# An antibody Fv on the helical face of an archaeal PadR protein

The surface covered by this antibody Fv consisted mainly of a helix rich in acidic residues, the end of another helix and the loops beside them. It belonged to a PadR N-terminal domain-containing transcription regulator from a Thermoprotei archaeon, and the sequence shown may be only one domain of that protein. Nothing was measured experimentally: all structures and outcomes were computational predictions.

Target sequence: MCYSDKYCRGPHLIKDIPVRGLMRIAILSIIKQKPVYGSEIHQIVRNKIGLDVPKSIIYILLRRMERNGFIISNWDVSGSGPAKRVYRITDMGLEYLNDSIDRLRKVVPIISNIIDIFEKGDRNE

Starting design: VH: QVQLVESGGGLVKPGGSLRLSCAASGFTRPIKSMSWVRQAPGKGLEWVGRISKPSSGATTDYAAPVKGRFTFSRDDSKNTLYLQMSSLKTEDTALYYCTTFEFDPDGLGLIKFYWGQGTLVTVSS VL: DIQMTQSPSSLSASVGDRVTITCRASQSIGSRLNWYQQKPGKAPKFLIYAASNLAGGVPSRFRGSGSGTDFTLTISSLQPEDFATYYCQQTNILPSTFGQGTKVEIK

Predicted complex (target, then binder):
Amino acid sequence: MCYSDKYCRGPHLIKDIPVRGLMRIAILSIIKQKPVYGSEIHQIVRNKIGLDVPKSIIYILLRRMERNGFIISNWDVSGSGPAKRVYRITDMGLEYLNDSIDRLRKVVPIISNIIDIFEKGDRNE
Amino acid sequence: QVQLVESGGGLVKPGGSLRLSCAASGFTRPIKSMSWVRQAPGKGLEWVGRISKPSSGATTDYAAPVKGRFTFSRDDSKNTLYLQMSSLKTEDTALYYCTTFEFDPDGLGLIKFYWGQGTLVTVSS
Amino acid sequence: DIQMTQSPSSLSASVGDRVTITCRASQSIGSRLNWYQQKPGKAPKFLIYAASNLAGGVPSRFRGSGSGTDFTLTISSLQPEDFATYYCQQTNILPSTFGQGTKVEIK
Repeated sequence: MCYSDKYCRGPHLIKDIPVRGLMRIAILSIIKQKPVYGSEIHQIVRNKIGLDVPKSIIYILLRRMERNGFIISNWDVSGSGPAKRVYRITDMGLEYLNDSIDRLRKVVPIISNIIDIFEKGDRNE
Repeated sequence: QVQLVESGGGLVKPGGSLRLSCAASGFTRPIKSMSWVRQAPGKGLEWVGRISKPSSGATTDYAAPVKGRFTFSRDDSKNTLYLQMSSLKTEDTALYYCTTFEFDPDGLGLIKFYWGQGTLVTVSS
Repeated sequence: DIQMTQSPSSLSASVGDRVTITCRASQSIGSRLNWYQQKPGKAPKFLIYAASNLAGGVPSRFRGSGSGTDFTLTISSLQPEDFATYYCQQTNILPSTFGQGTKVEIK
């Protein structure tokens, strides 16, 4: 029960939103914008989304998504320096991304409503 | 139960026209890209074409033997895919399947593919 | 267009046998290859997508492998319900194309 304390954080419930599903959506959203290198993906996830995960996690997810047919990769040898792996979204990946975004749009207000219920006891003070 | 049901097949003379329908039911999310695949009696599978769902307008892609003679359309309010066939030839004789897919909500990027039972088109003088 | 060539066209096998079917693409398709099973008078059944991923409900005796131009479907211990025609399909470049099929028959 939430009472007197503005920070009704009672049972120390971990508001841990499943990061793995959001990471896939984030990575595909980045790749959809333009073909990108894995290092660019890691930078954008850190800087725009605020998730400080090891690069190895990004590459594991990229490998899984490529195996699942959502992305493809090619070596880019056009620039100076060593060849870099460039990732591109597939037709199936785009369908998956669009479906995932539609579901995410439905979840956001549900999350807001749950938070509002938790905070309900603090309002009429 | 997810289900695809084709209809509209029948006997038609060369040069004739026919309209096939594919009714989708049991899907809980918007129908993804839909395709037609045909199988001539005693022969293998042949891709006929696909229609993507519209993000800004549906795109269609046709196999060379049917391009210019077959037209896809879809009515997402009825979850129905249509195949308008014209200038039919004896080599168009086949069992026509519609297909689509869905992402398993509990799986990490798993894809389920759905096929109807087919509707028979016979082009014979 | 990408031509898909299956080998063999047909084979005879006994229950319990290990069965191997190959599919070769006329150019690289990465891993964008599906496998289907079809029994007479029935619609095709989806087995494997993206070369190696089993569809839900498909028994683990089915295994897909390969990338580029050469792909393999393996049934580790053939069961009575596995006698069917098997098709590969490339989904990398439109128009999508199927192999000619491989009929697996009872010896």

Binder residues carry the prefix H: (heavy chain) or L: (light chain), numbered sequentially along each chain; target residues have no prefix. At the start, H:Phe103 lay against Phe70, Met92, Glu95, Tyr96 and Asp99, while the light chain reached Arg67, Asn68 and Thr90. A script chose the mutations, making each variant from the running best.

## 1. L:R32L

In CDR-L1, L:Arg32 rested against Thr90 without forming a salt bridge. Its replacement by leucine outperformed the starting design in silico and became the running best. L:Leu32 kept Thr90 and also reached Gly69 and Ile72. A compact hydrophobic side chain probably suited this uncharged patch better than a long, charged one that is costly to strip of water.

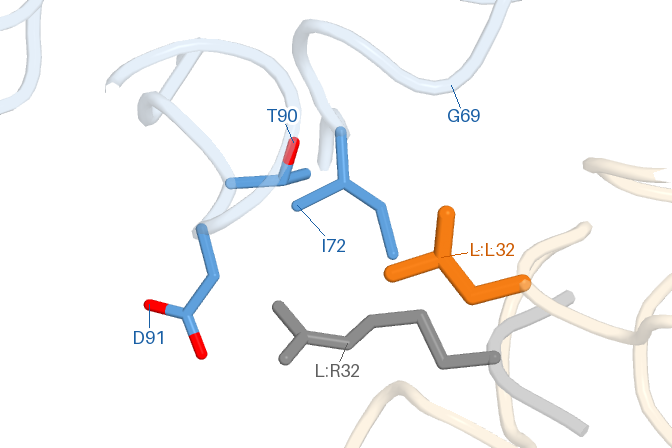
L:R32L beside Gly69, Ile72, Thr90 and Asp91, with the old side chain gray, the new one orange and target residues blue. In every panel, a dashed line is a polar contact in that particular model; only those that persist from model to model count as bonds in the text.

## 2. H:S56R and H:L110P

H:Ser56 in CDR-H2 hydrogen-bonded to Asn98, whereas H:Leu110 in CDR-H3 had no lasting target contact. The variant outperformed the running best in silico, and both mutations were kept. H:Arg56 lay along Leu94 and Asn98, and H:Pro110 stayed off the target. The longer side chain may have covered more of the helix, or the proline may have stiffened its loop; their effects were not separated.

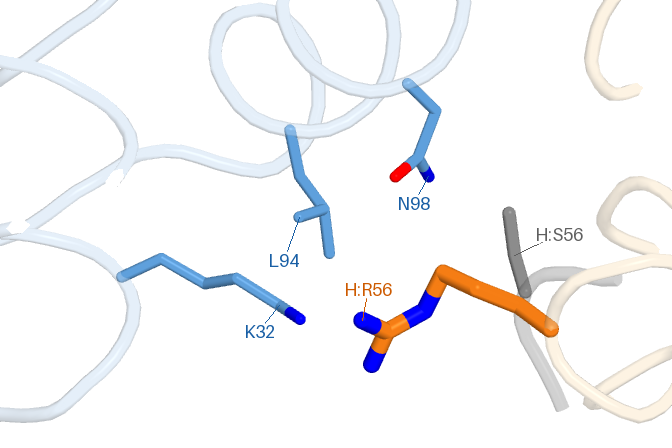
H:S56R with the target's Lys32, Leu94 and Asn98.

## 3. H:R29F and H:F101V

H:Arg29 in CDR-H1 formed a salt bridge with Asp99, close to the like charge of Arg103. H:Phe101 in CDR-H3 leaned on Met92 and Glu95. Mutating both gave a variant that underperformed in silico and was dropped. H:Phe29 found no stable partner, and H:Val101 only grazed Met92. The lost salt bridge, the thinner packing or both could have been responsible.

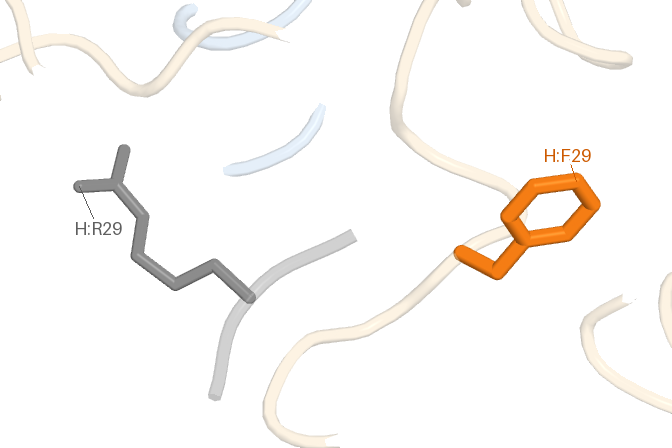
H:R29F, with the old binder overlaid on the new pose and no target residue near enough to draw.

## 4. H:P105F and L:G30Y

H:Pro105 made a backbone hydrogen bond to Arg103, and L:Gly30 only brushed Ile72. In silico, the double mutant outperformed the running best and replaced it. H:Phe105 simply preserved the backbone bond, but L:Tyr30 lay across Ile72 and Asn74 and hydrogen-bonded to Asn74 and Arg88. The contacts pointed to tyrosine, whose ring and hydroxyl suited these partly polar strands, although it was not tested alone.

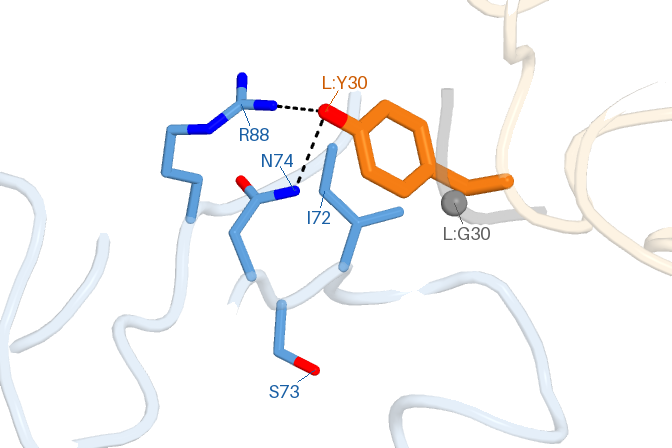
L:G30Y with Ile72, Ser73, Asn74 and Arg88.

## 5. H:K53E, H:R56K and L:N53H

H:Lys53 and H:Arg56 now both formed salt bridges with Asp102, the arginine also touching Asn98 and lying near Arg105. L:Asn53 hydrogen-bonded to the Arg67 backbone. This variant underperformed by a wide margin in silico and was discarded.

H:Glu53 bonded to Asn98 but sat near Glu95, and H:Lys56 kept only its contact with Asn98. L:His53 retained the backbone bond while pressing against Arg67 and Asn68. Trading attraction for repulsion along the acidic helix was a plausible cause, though the histidine may have contributed.

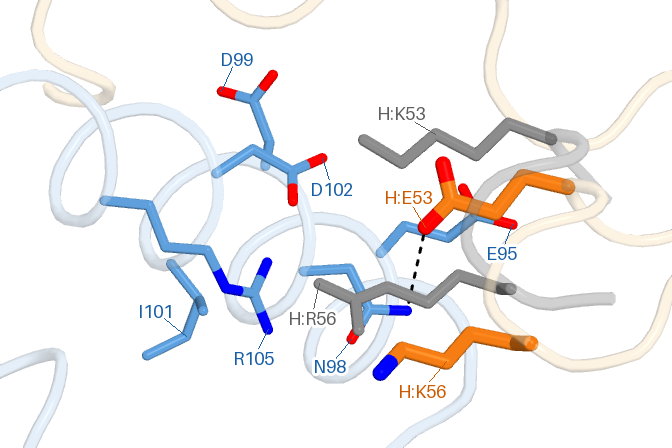
H:R56K and H:K53E with Glu95, Asn98, Asp102 and Arg105.

## 6. H:R56K, H:D106S and L:N92F

H:Arg56 engaged Asn98 and Asp102, H:Asp106 skimmed Arg24, and L:Asn92 had no persistent partner. The variant was level with the running best in silico and was not adopted. H:Lys56 and H:Ser106 lost hold of the target, while L:Phe92 lightly touched Ile72 and Arg88. H:Lys32 gained a salt bridge to Asp102, perhaps compensating for the arginine.

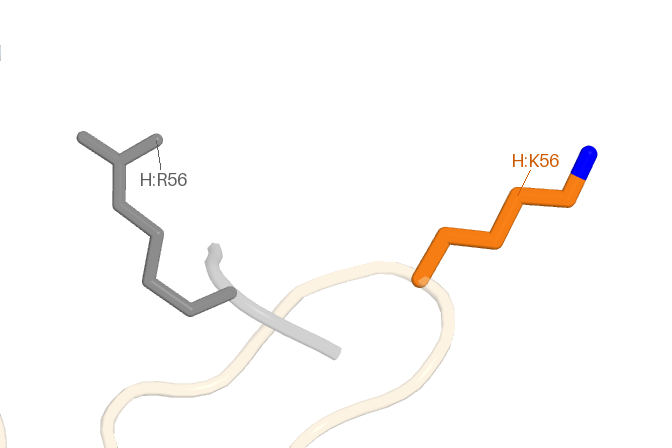
H:R56K, with the old binder overlaid on the new pose and no target residue within drawing range.

## 7. H:F101E and H:L108A

H:Phe101 covered Met92 and Glu95, and H:Leu108 made glancing contact with Arg20 and Arg24. With both replaced, the design underperformed heavily in silico and was set aside. H:Glu101 gave up Met92 and placed its charge near Glu95, while H:Ala108 fell out of contact. Exchanging hydrophobic packing for repulsion seemed the likelier penalty, but the alanine could not be excluded.

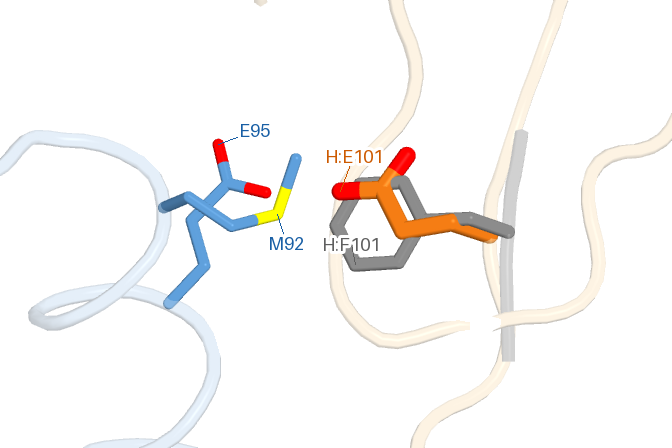
H:F101E with Met92 and Glu95.

## 8. H:S33N and H:F101N

H:Ser33 hydrogen-bonded to Glu95, which H:Phe101 touched along with Met92. The pair of asparagines underperformed in silico and was not retained. Both hydrogen-bonded to Glu95, and H:Asn33 also lay against it, but position H:101 no longer covered Met92. Added polar contact apparently did not repay the loss of nonpolar burial.

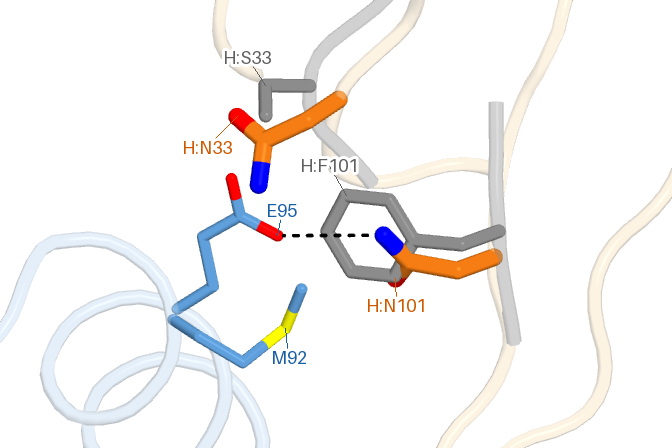
H:F101N and H:S33N with Met92 and Glu95.

## 9. H:R56Y and H:F105P

H:Arg56 contacted Asn98 and paired with Asp102 near Arg105, while H:Phe105 bonded to Arg103 through its backbone. The variant matched the running best in silico, which therefore stayed in place. H:Tyr56 kept the Asn98 contacts, shedding the salt bridge and the nearby like charge in a possibly even trade. The restored H:Pro105 held the backbone bond, suggesting that phenylalanine had mattered little in variant 4.

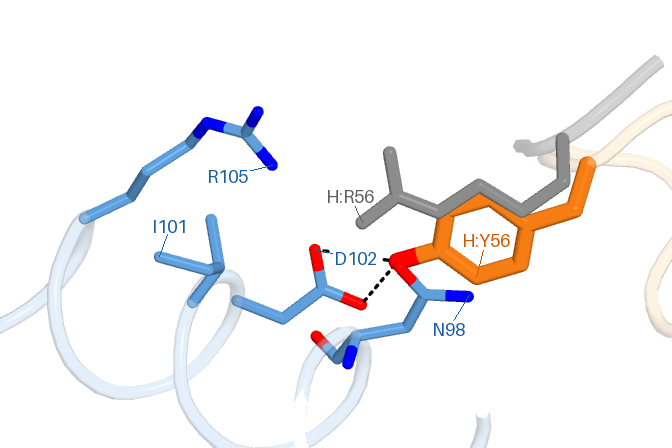
H:R56Y with Asn98, Ile101, Asp102 and Arg105.

## 10. H:R50N, H:S55R and H:L108D

H:Arg50 formed a salt bridge with Asp91, H:Ser55 hydrogen-bonded to Asp102, and H:Leu108 brushed Arg20 and Arg24. In silico, the triple mutant greatly underperformed and was rejected.

H:Arg55 paired with Asp102, albeit near Arg105, and H:Asp108 paired with Arg20 and Arg24. However, H:Asn50 lost Asp91, H:Lys53 lost Asp102, and L:Tyr30 lost its packing with Ile72 and its hydrogen bond to Asn74. The new salt bridges probably could not offset this wider disturbance.

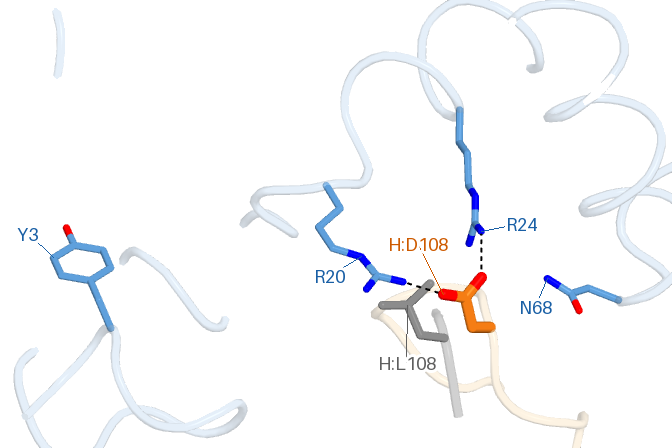
H:L108D with Tyr3, Arg20, Arg24 and Asn68.

## 11. L:Y49F

The framework residue L:Tyr49 made only light contact with Asn68. Removing its hydroxyl produced a variant that underperformed severely in silico and went no further. L:Phe49 settled against Gly69 and Met92, and L:Tyr30 lost its hydrogen bond to Asn74 while gaining contact with Arg88. The hydroxyl may have helped position the light chain, but the contacts did not explain so large a penalty.

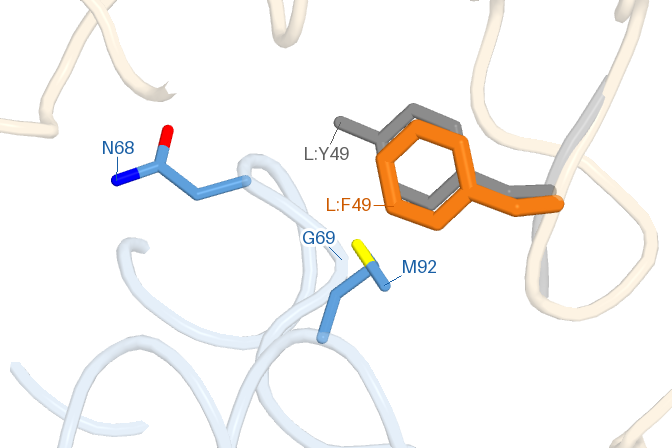
L:Y49F with Asn68, Gly69 and Met92, the old binder overlaid on the new pose.

## 12. L:Y30R and L:Y49Q

L:Tyr30 engaged Ile72, Asn74 and Arg88, and L:Tyr49 grazed Asn68. Replacing both led to marked underperformance in silico, so the tyrosines stayed. L:Arg30 still reached Ile72 and Asn74 but brought a positive charge near Arg88, while L:Gln49 hydrogen-bonded to the Asn68 backbone. Repulsion may have hurt, although variant 11 suggested that losing L:Tyr49 could have been enough.

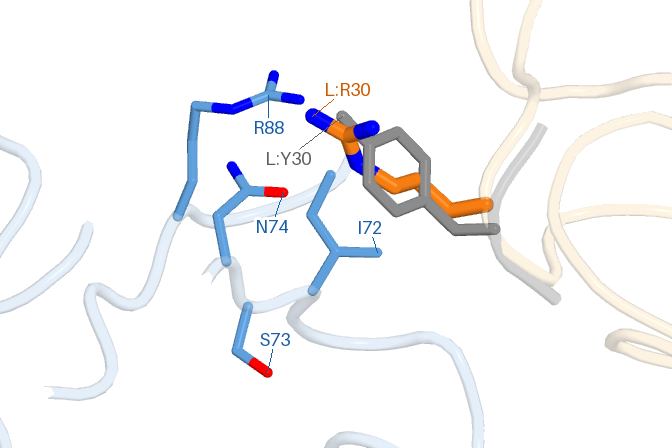
L:Y30R with Ile72, Ser73, Asn74 and Arg88.

## 13. H:K53N and L:N53W

H:Lys53 formed a salt bridge with Asp102, and L:Asn53 bonded to the Arg67 backbone. The variant strongly underperformed the running best in silico and was abandoned. H:Asn53 only skimmed Glu95, and L:Trp53 rested on Asn68 without the backbone bond. Either loss could have mattered; a bulky ring may have fitted poorly at this helix end.

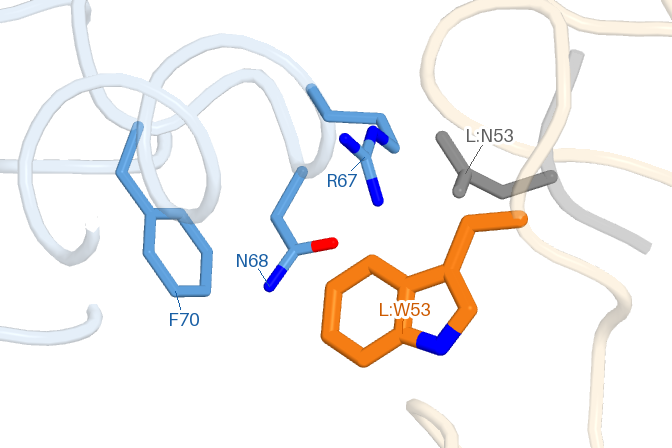
L:N53W with Arg67, Asn68 and Phe70.

## 14. H:K53S, H:F101V and H:D106S

H:Lys53 paired with Asp102, H:Phe101 covered Met92 and Glu95, and H:Asp106 lightly touched Arg24. This combination neither outperformed nor underperformed in silico and was not kept.

H:Ser53 brushed Glu95 and Asn98, H:Val101 held Met92, and H:Ser106 made a backbone hydrogen bond to Arg24. H:Lys32 moved from Asp99 to Asp102, and H:Arg56 gained a salt bridge with Asp91. H:Lys53 and H:Phe101 thus appeared replaceable here, shifting suspicion toward H:R29F in variant 3 and L:N53W in variant 13.

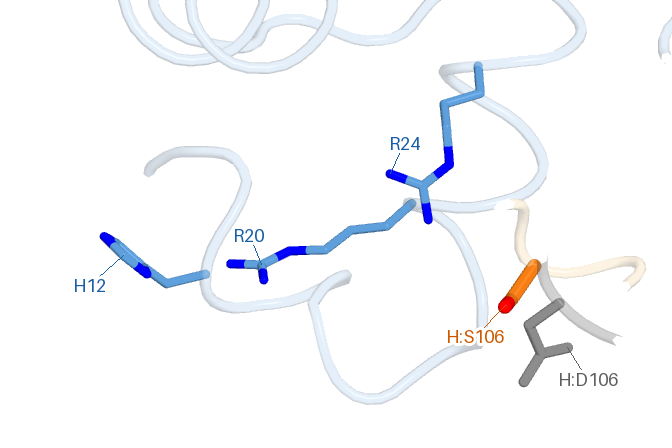
H:D106S with His12, Arg20 and Arg24.

## 15. H:K53R and H:F101M

The starting contacts were again H:Lys53 with Asp102, and H:Phe101 with Met92 and Glu95. In silico the variant was on a par with the running best, which was retained. H:Arg53 formed salt bridges with Glu95, Asp99 and Asp102, and H:Met101 stayed against Met92. The richer charge network brought no net gain, perhaps because exposed ion pairs compete with water or because methionine covered less surface.

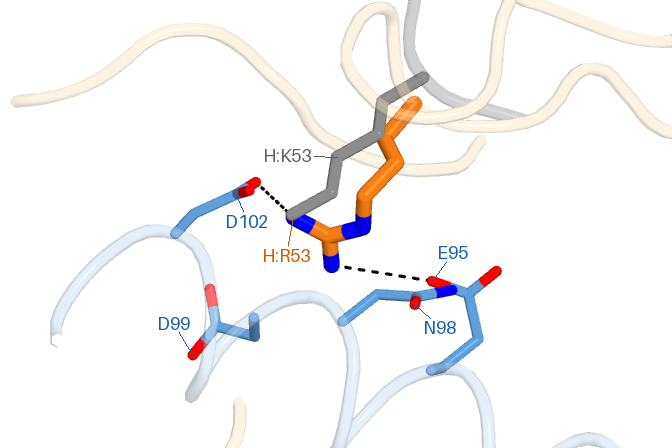
H:K53R with Glu95, Asn98, Asp99 and Asp102.

## 16. L:S31N, L:L94P and L:S96R

None of L:Ser31 in CDR-L1, or L:Leu94 and L:Ser96 in CDR-L3, had a lasting target contact. Together the mutations outperformed the running best in silico and were carried forward.

L:Asn31 hydrogen-bonded to the backbone of Glu66 and Arg67, L:Arg96 took over the Asp91 salt bridge from H:Arg50, and L:Pro94 remained off the target. An amide suits the exposed carbonyls at a helix end, and arginine may have reached Asp91 more favorably from its new position, but no mutation was isolated.

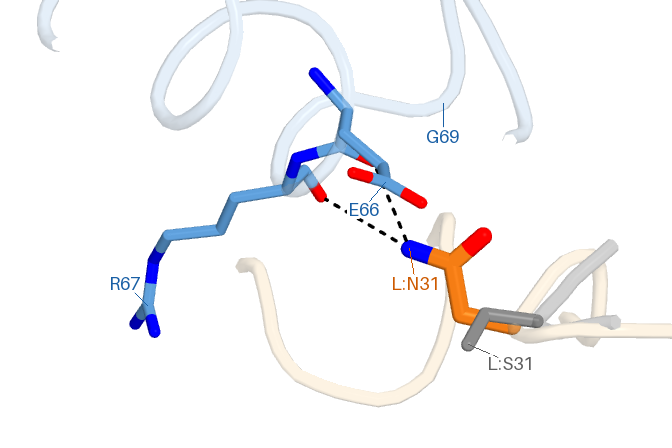
L:S31N with Glu66, Arg67 and Gly69.

## 17. L:Y30T and L:A50K

L:Tyr30 lay across Ile72 and Asn74, while L:Ala50 lightly touched Arg67, Asn68 and Gly69. The variant underperformed drastically in silico and was discarded. Its placement on the target was too uncertain for contacts to be assigned. Threonine may have been too short to cover the strands, or lysine too large and positive beside Arg67.

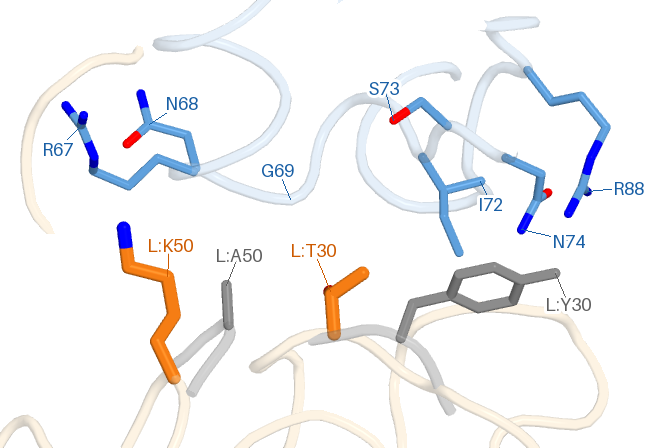
L:Y30T and L:A50K with Arg67, Asn68, Gly69, Ile72, Asn74 and Arg88.

## The final design and the target's preferences

Variant 16 was the overall best. It far outperformed the starting design in silico, with a confidently predicted interface, and carried H:S56R, H:P105F, H:L110P, L:G30Y, L:S31N, L:R32L, L:L94P and L:S96R.

Final design: VH: QVQLVESGGGLVKPGGSLRLSCAASGFTRPIKSMSWVRQAPGKGLEWVGRISKPSRGATTDYAAPVKGRFTFSRDDSKNTLYLQMSSLKTEDTALYYCTTFEFDFDGLGPIKFYWGQGTLVTVSS VL: DIQMTQSPSSLSASVGDRVTITCRASQSIYNLLNWYQQKPGKAPKFLIYAASNLAGGVPSRFRGSGSGTDFTLTISSLQPEDFATYYCQQTNIPPRTFGQGTKVEIK

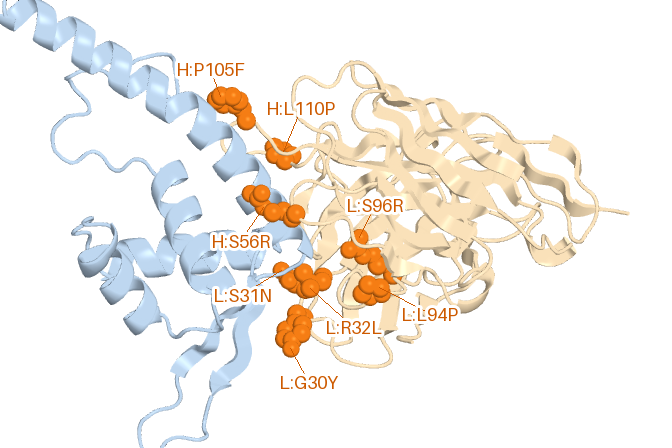
The final complex, with the target pale blue, the binder pale orange and side chains differing from the start as orange spheres.

The predictions favored nonpolar cover around Met92. H:Phe103 and H:Ile111 supplied it throughout, though neither was varied. At H:101, phenylalanine, valine and methionine all appeared in designs that held their ground, whereas glutamate and asparagine did not.

Along the acidic helix, the favored design offered positive charges and hydrogen-bond donors: H:Arg29 and H:Lys32 for Asp99, H:Ser33 for Glu95, H:Lys53 for Asp102 and L:Arg96 for Asp91. Positions H:53 and H:56 tolerated some substitution, and extra salt bridges did not guarantee improvement.

On the light-chain side, the predictions favored leucine at L:32 against Gly69, Ile72 and Thr90, tyrosine at L:30 over Ile72 and Asn74, and asparagines at L:31 and L:53 facing the backbone at the helix end. They argued against removing the hydroxyl of L:Tyr49 and, on evidence from combined mutations only, against acids near Glu95, positive charge at L:30 or L:50, bulky rings at L:53, and replacing H:Arg29 or H:Leu108.